A nanobody against a dimethyladenosine transferase from Actinomycetota

The target is a dimethyladenosine transferase from Actinomycetota, possibly a single domain of it.

Target sequence: MSTDRVSVTRTIPAPADRIFAVLADPARHAEIDGSGTVTAARGGSRTLRQGDSFGMDMRWGLRYATRNEVVELEPDRVIAWRTLAPFPLRLLFTGRTWRYDLRPVEGGTQVTETWDVSTEAPLGRPAVRRLADSTRRSMERTLERLEAVVADGHQR

Its site combines two largely hydrophobic stretches with a more polar region, all reached by the nanobody's CDR3.

Starting nanobody: EVQLVESGGGTVQPGGSLRLSCEVSGTGFGLAALGWDRQAPGKQRELVATIFLPGTTVYADSVKGRFAISRDKDKNTVYLEMNNLKPEDTAVYYCDVYFLNENGVFKADSWGQGTQVTVSS

Modelled complex:
């Protein structure tokens, strides 16, 4: 029984390449972020590739930054990254994984967003698991916002 | 809103002891760790000690065996007991708060003024 993965799925009426372009550009993440904490990408607009690192400026009552590493990327089909914890936190928090799978379907693209806690170190997992319900709600909101962003088809 | 209030600093002779405290208020969910860093004049801020929930501790090599970090769960207070103080321990000491949320684990910026520790002969 895996309680370490949360997935949400939405069929978005847009081609996979349009959806992927938003997901693969960190500068677009603030537009779709369902958590309400992402404010900007560090380093501006670009298309991510496998193994790239990217940073995000964040606000959650306090300002902070994240560093992420792309761990899997298949153009127009999959993008996944792992959020890196700074030292000394990485001793217990080795990084959970965010993943997007895009599957072409009639009428659009089926987008599955997955939050995977199993990539955390065993001692850190219980604390991260407590976030599952709130994270699911944020993930659902992210897919809603992603649909809205790609429906506004003049944006690049 | 998170607020940090550091206290307990002062001037001591080499070999002396001090106990720092930091009260953390306005915090919410996802507290992951508490700690201390310090900054001496003209130097970069450096990590001193961290206590993770549920209790694991990490220390900088320069303070191992001399400093001890602890916390009081009931008051959201973290302490740093500093023993056998040396002139190189002279610095402003800052309390650190580390949070956990769905996006990651992160260090909050310090909101306190820090507390001065001066070790002089």

Numbering runs sequentially along each chain, not by an antibody scheme. The target stretch from F87 to F93 meets all three binder CDRs, while target W60, L62 and Y64 meet CDR3 and nearby framework. Binder L100 rests on helical target residues A127, V128 and L131, and binder residues 101 to 103 hydrogen-bond to partners including target S35, T37, R96 and S138.

All structures and effects here come from computational prediction and may not reflect real binding. Each design is made from the baseline, the best design so far, and compared with it.

Design 1. Where F99L is made, the binder's predicted affinity is preserved. This CDR3 phenylalanine lies against target W60, whereas leucine meets target L62 instead, and binder L100 loses touch with target V128. An aromatic ring seems dispensable at 99. The starting design remains the baseline.

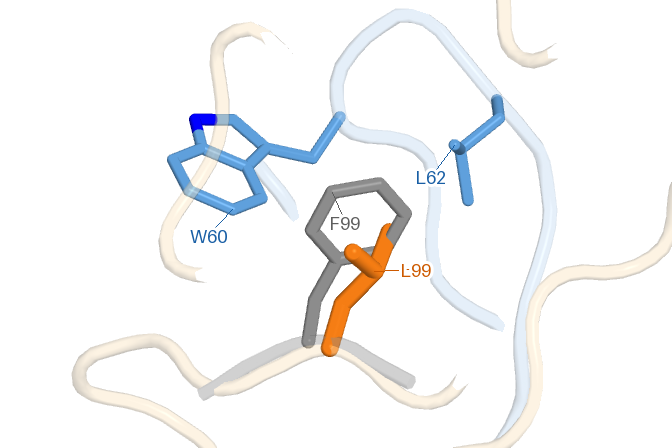
F99L beside target W60 and L62, with the old side chain gray, the new one orange and target residues blue. These views use one predicted model apiece and draw its polar contacts as dashes; some don't hold up in repeat predictions, and the text doesn't count them.

Design 2. The A32V mutation is predicted to spare affinity for the target. Both alanine and valine at this CDR1 position contact target F93, and binder V58 picks up target P88. There appears to be room for the branched side chain, but it brings no clear benefit here and is not kept.

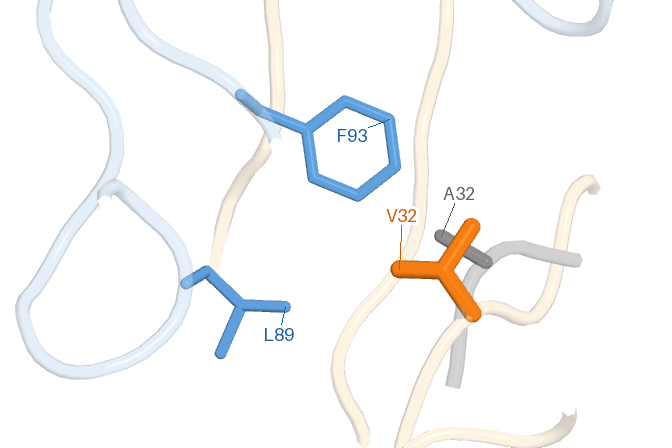
A32V with target L89 and F93.

Design 3. Introducing G30S, L100I and N103I leaves modelled affinity essentially unchanged. Binder position 30, in CDR1, has no stable contact either way, and I100 keeps the leucine's partners. I103 still touches target M58 but gives up hydrogen bonds to target S35, T37 and T83, while binder F106 leaves target W60. The contacts do not explain why these losses cost so little. The baseline stands.

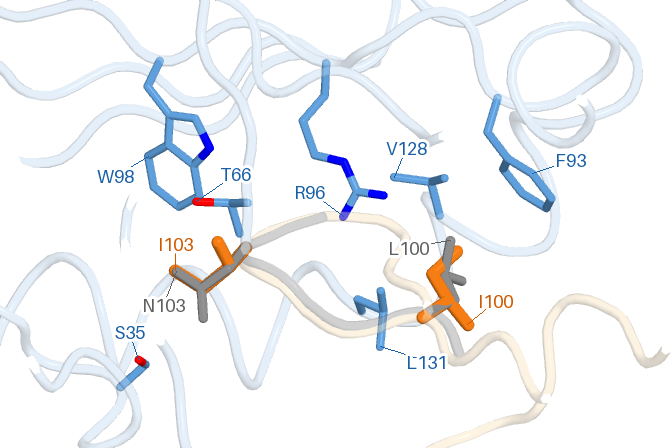
N103I and L100I among target S35, F93, R96, V128 and L131.

Design 4. Where L53S, L100I and G104D are made, computed affinity holds level. In CDR2, serine drops a faint contact with target L92. In CDR3, I100 loses target F93, while D104 lies against target Y64 and T66 and hydrogen-bonds to the tyrosine. Gains and losses may cancel, and none of the mutations is retained.

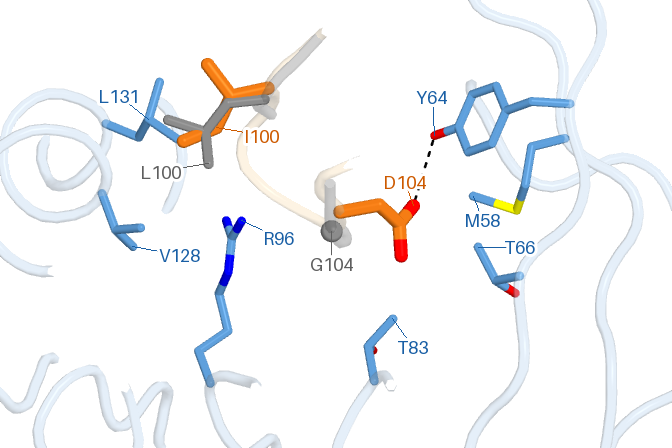
L100I and G104D with target Y64, T66, V128 and L131.

Design 5. The Y98F mutation has little effect on expected affinity. Either ring at this CDR3 position sits against target L89, which suggests that the tyrosine hydroxyl contributes little. The baseline keeps Y98.

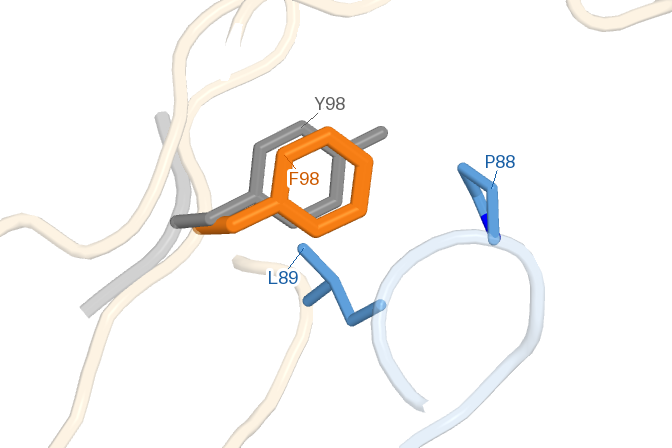
Y98F next to target P88 and L89.

Design 6. Introducing A33D, F52G and Y98W decreases predicted affinity, and the binder can no longer be placed reliably. In the baseline, F52 of CDR2 covers target P88, L89 and L92, with binder A33 and Y98 also at L89. Removing a ring, adding a charge beside a leucine and enlarging residue 98 could each disturb this hydrophobic patch. All three are dropped.

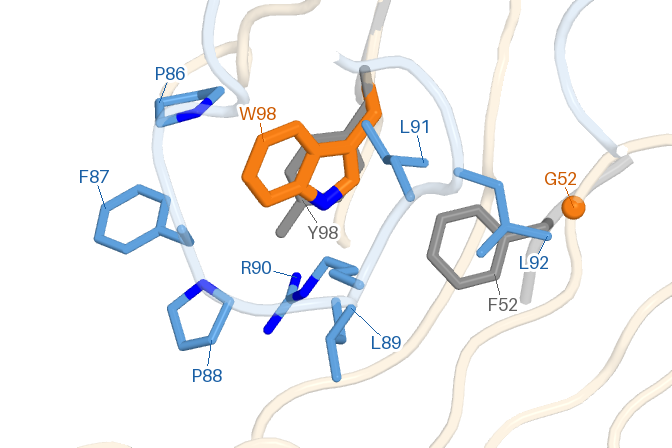
F52G and Y98W along the target stretch from P86 to L92.

Design 7. Where F99H, N101L and V105S are made, modelled affinity slips, and no dependable structure emerges. These CDR3 changes put more polar groups where F99 meets target W60 and V105 meets target L89 and F93, and remove the N101 amide that bonds to target Y64. Weaker hydrophobic packing is plausible, but the effects cannot be separated. The baseline is unchanged.

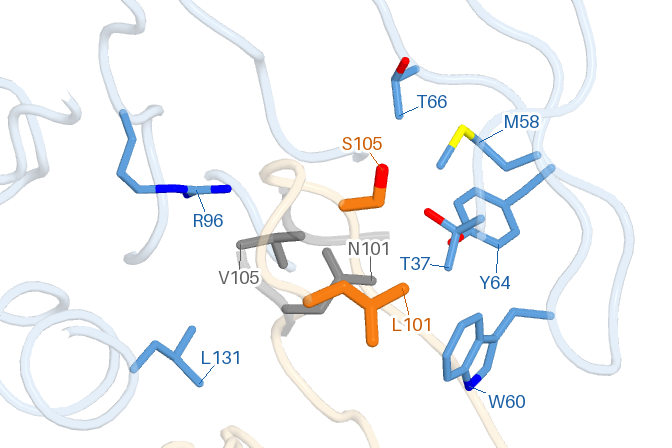
V105S and N101L with target W60, Y64 and R96.

Design 8. The L100A, F106L and K107E mutations compromise predicted affinity, leaving the binding mode uncertain. Alanine probably cannot span target F93, A127, V128 and L131 as binder L100 does. CDR3 also loses the F106 ring against target W60 and Y64, and reverses a charge at the edge of Y64. Any of these may contribute, and the set is discarded.

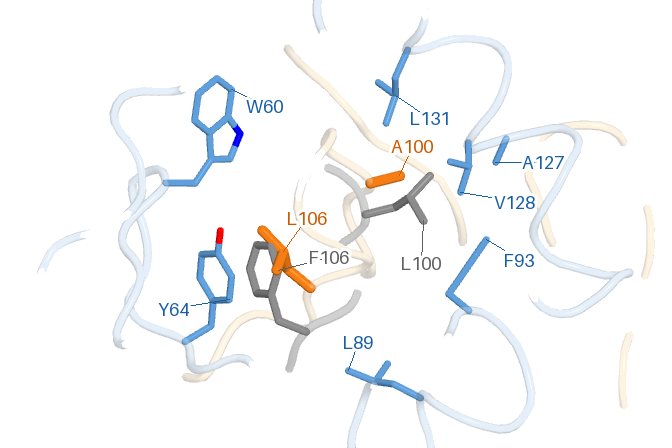
L100A and F106L with target W60, Y64, F93, V128 and L131.

Design 9. Introducing G104A increases the binder's computed affinity. This CDR3 glycine only grazes target T83 and R96, and alanine adds light contact with target Y64 and T66. Binder F29 gains target L62 and binder Y98 gains target P88, though binder F99 leaves target W60. The methyl may fill a small gap or stiffen the loop. This design becomes the baseline.

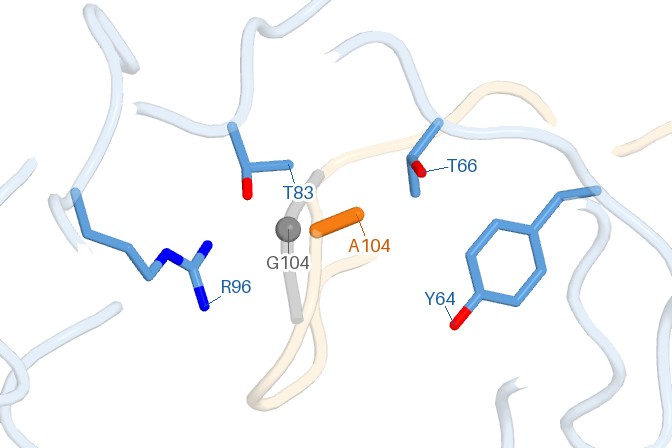
G104A among target Y64, T66, T83 and R96.

Design 10. Where N101I is made, expected affinity is preserved. Isoleucine keeps the contact with target W60 and the backbone hydrogen bond to target R96, but trades the bond to target Y64 for packing. Binder N103 bonds to that tyrosine instead. Position 101 evidently tolerates a nonpolar side chain, though the mutation is not adopted.

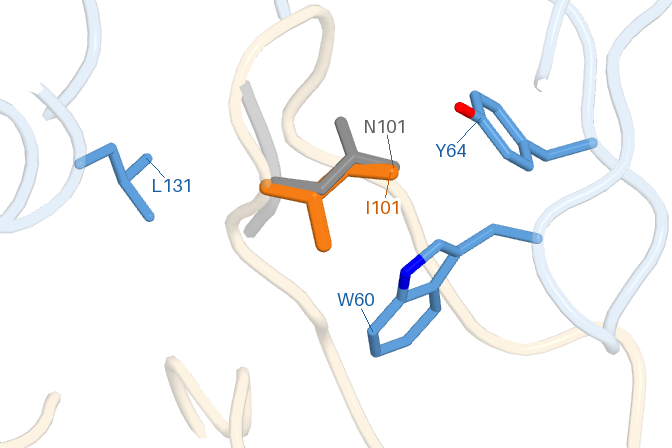
N101I beside target W60, Y64 and L131.

Design 11. The L100W, N101T and A104L mutations severely compromise predicted affinity, and the complex cannot be modelled with confidence. Binder L100 already fits against four hydrophobic target residues, and binder A104 lies close to target T83 and R96. Enlarging both may overcrowd CDR3, although threonine at 101 could share the blame. The baseline stays.

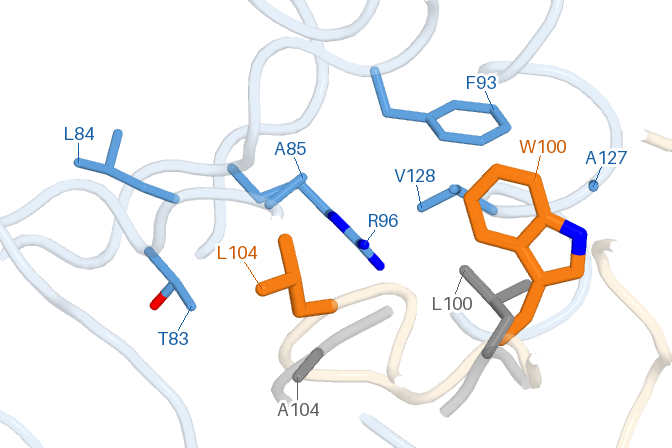
L100W and A104L with target T83, F93, R96, A127 and V128.

Design 12. Introducing V105T raises modelled affinity. Threonine has nearly the shape of valine and keeps this CDR3 position against target L89 and F93, while adding a hydrogen bond to target R96. A polar contact gained without sacrificing packing is the likely reason. T105 joins A104 in the baseline.

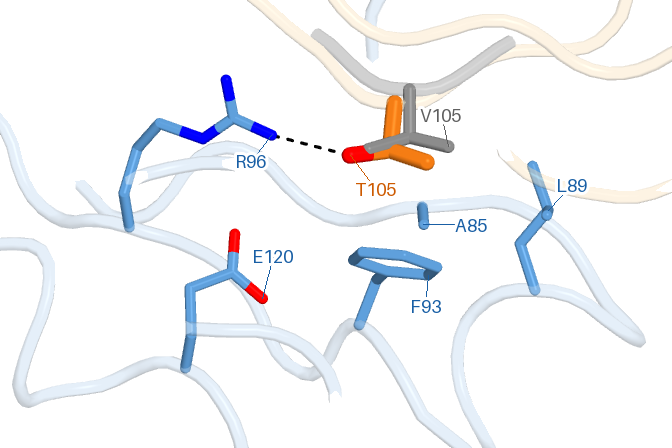
V105T with target A85, L89, F93 and R96.

Design 13. Where A32V, P54V and T56V are made, predicted affinity climbs sharply. Binder V32 stays on target F93. In CDR2, V54 only brushes target L92, but V56 settles against it where threonine made a glancing contact. Binder F99 regains target W60, as binder F29 leaves target W60 and L62. Since A32V alone was neutral earlier, better nonpolar cover of L92 is a reasonable but unisolated explanation. All three are carried forward.

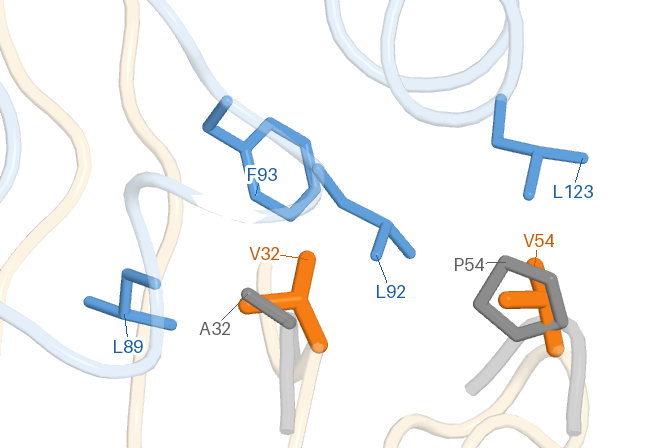
A32V and P54V with target L89, L92, F93 and L123.

Design 14. The E102D, F106L and D109S mutations greatly reduce computed affinity. In CDR3, the shorter D102 keeps target T135 and S138 but loses target S35 and the backbone hydrogen bonds to target R96 and W115. L106 holds target Y64 without W60, and residue 109 remains peripheral. A shift in how the loop sits may be responsible, but no single mutation can be blamed. None is kept.

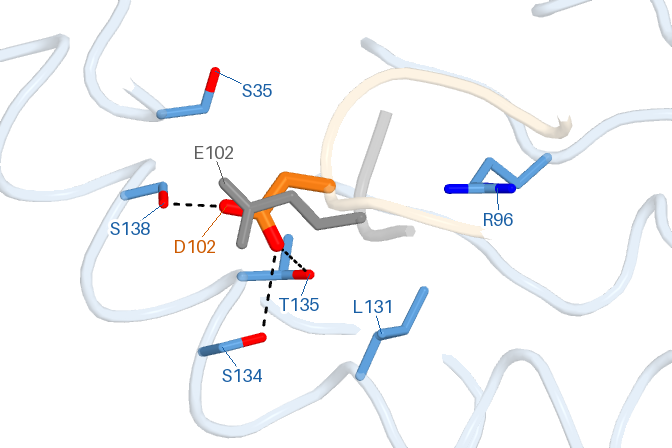
E102D among target S35, R96, T135 and S138.

Design 15. Introducing Y98L lowers expected affinity. The baseline tyrosine spans target P88 and L89, whereas leucine reaches only L89. New contacts from binder V58 to target F87 and binder T105 to target A85 do not compensate. With phenylalanine tolerated earlier, the broad aromatic ring seems to be what matters, and Y98 stays.

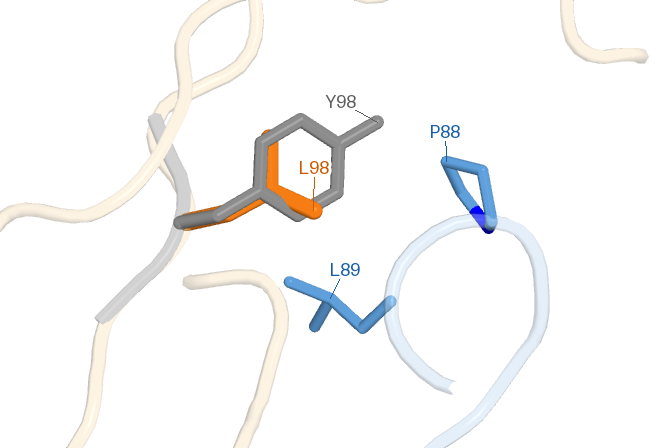
Y98L next to target P88 and L89.

Design 16. Where G30N is made, modelled affinity stays about the same. The CDR1 glycine has no consistent partner, and asparagine only skims target W60 and L131. Binder F29 returns to target W60 and L62 as binder F99 leaves W60, apparently an even exchange at the rim. The baseline keeps glycine.

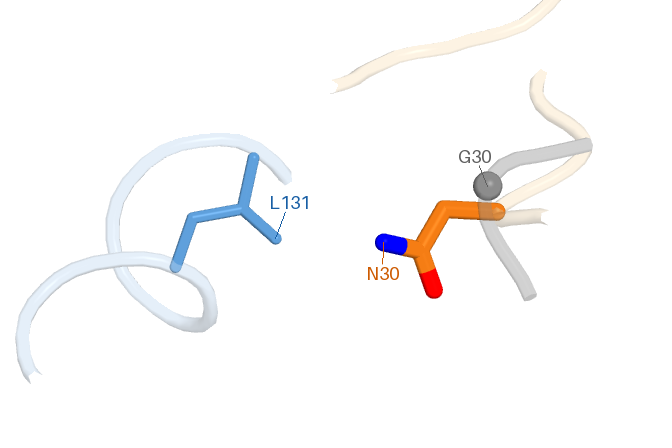
G30N near target L131.

Design 17. The E102S mutation spares predicted affinity. Serine loses target S35 and S138, hydrogen-bonds to target T135 instead, and retains the backbone bonds to target R96 and W115. Binder A104 adds a backbone bond to R96. The negative charge thus appears unnecessary, and backbone placement may count for more. E102 remains in the baseline.

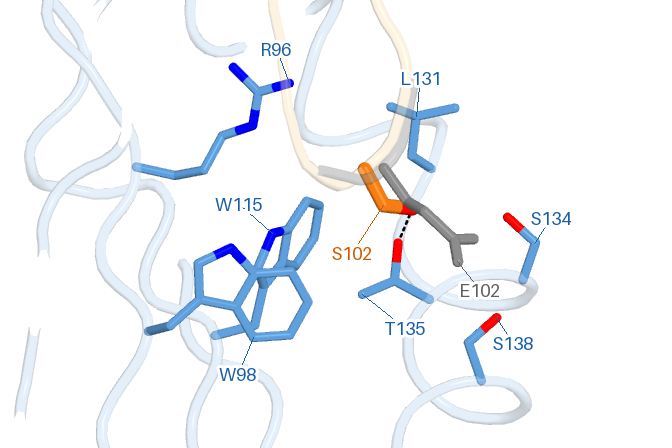
E102S with target R96, W115, T135 and S138.

Design 18. Introducing L31I, F99L and N101F increases predicted affinity. Binder F101 spreads across target W60, L62 and Y64, losing the side-chain hydrogen bond but keeping the backbone bond to target R96. Binder L99 and F106 withdraw from W60, and residue 31 has no stable contact before or after. F99L alone was neutral earlier, so the new ring is the likeliest contributor, though it is not tested alone. All three are kept.

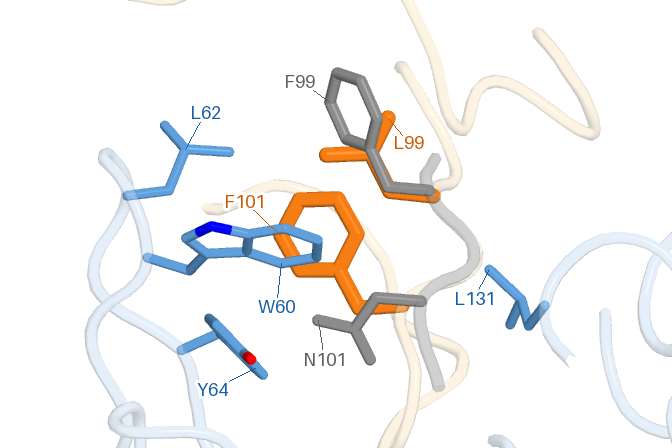
N101F and F99L beside target W60, L62 and Y64.

Design 18 is the best overall, carrying L31I, A32V, P54V, T56V, F99L, N101F, G104A and V105T. Its predicted affinity is far above that of the start, and its interface is modelled with confidence.

Final nanobody: EVQLVESGGGTVQPGGSLRLSCEVSGTGFGIVALGWDRQAPGKQRELVATIFLVGVTVYADSVKGRFAISRDKDKNTVYLEMNNLKPEDTAVYYCDVYLLFENATFKADSWGQGTQVTVSS

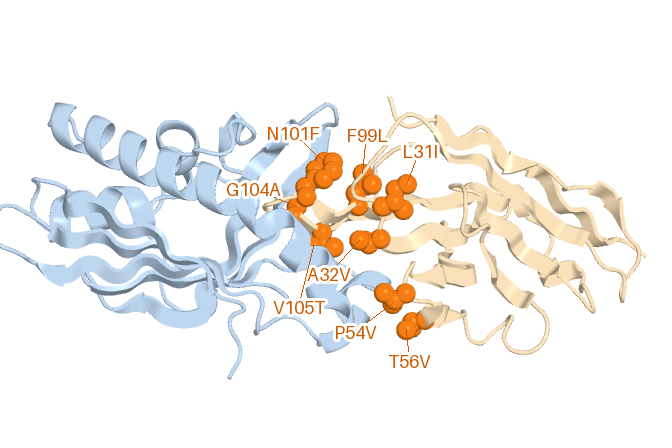
The final complex, with the target pale blue, the binder pale orange and side chains that differ from the start as orange spheres.

The predictions favor a binder that covers both hydrophobic stretches of the target. Against target P88, L89, L92 and F93, that means aromatic residues at binder 52 and 98, supported by valines at 32, 56 and 58. Against target W60, L62 and Y64, the best design uses phenylalanine at 101, with F106 also on Y64. Leucine or isoleucine at binder 100 suits target A127, V128 and L131.

Around target R96, they favor backbone hydrogen bonds from binder 101 and 102, a small alanine at 104 and threonine at 105. Binder positions 30, 99 and 103 tolerate the single or combined changes G30N, G30S, F99L and N103I, and 102 accepts serine. The clearest thing to avoid is losing the ring at 98. Combined mutations also caution against stripping the side chain from 52, placing a charge at 33, greatly resizing 100, putting leucine at 104, or pairing aspartate at 102 with leucine at 106.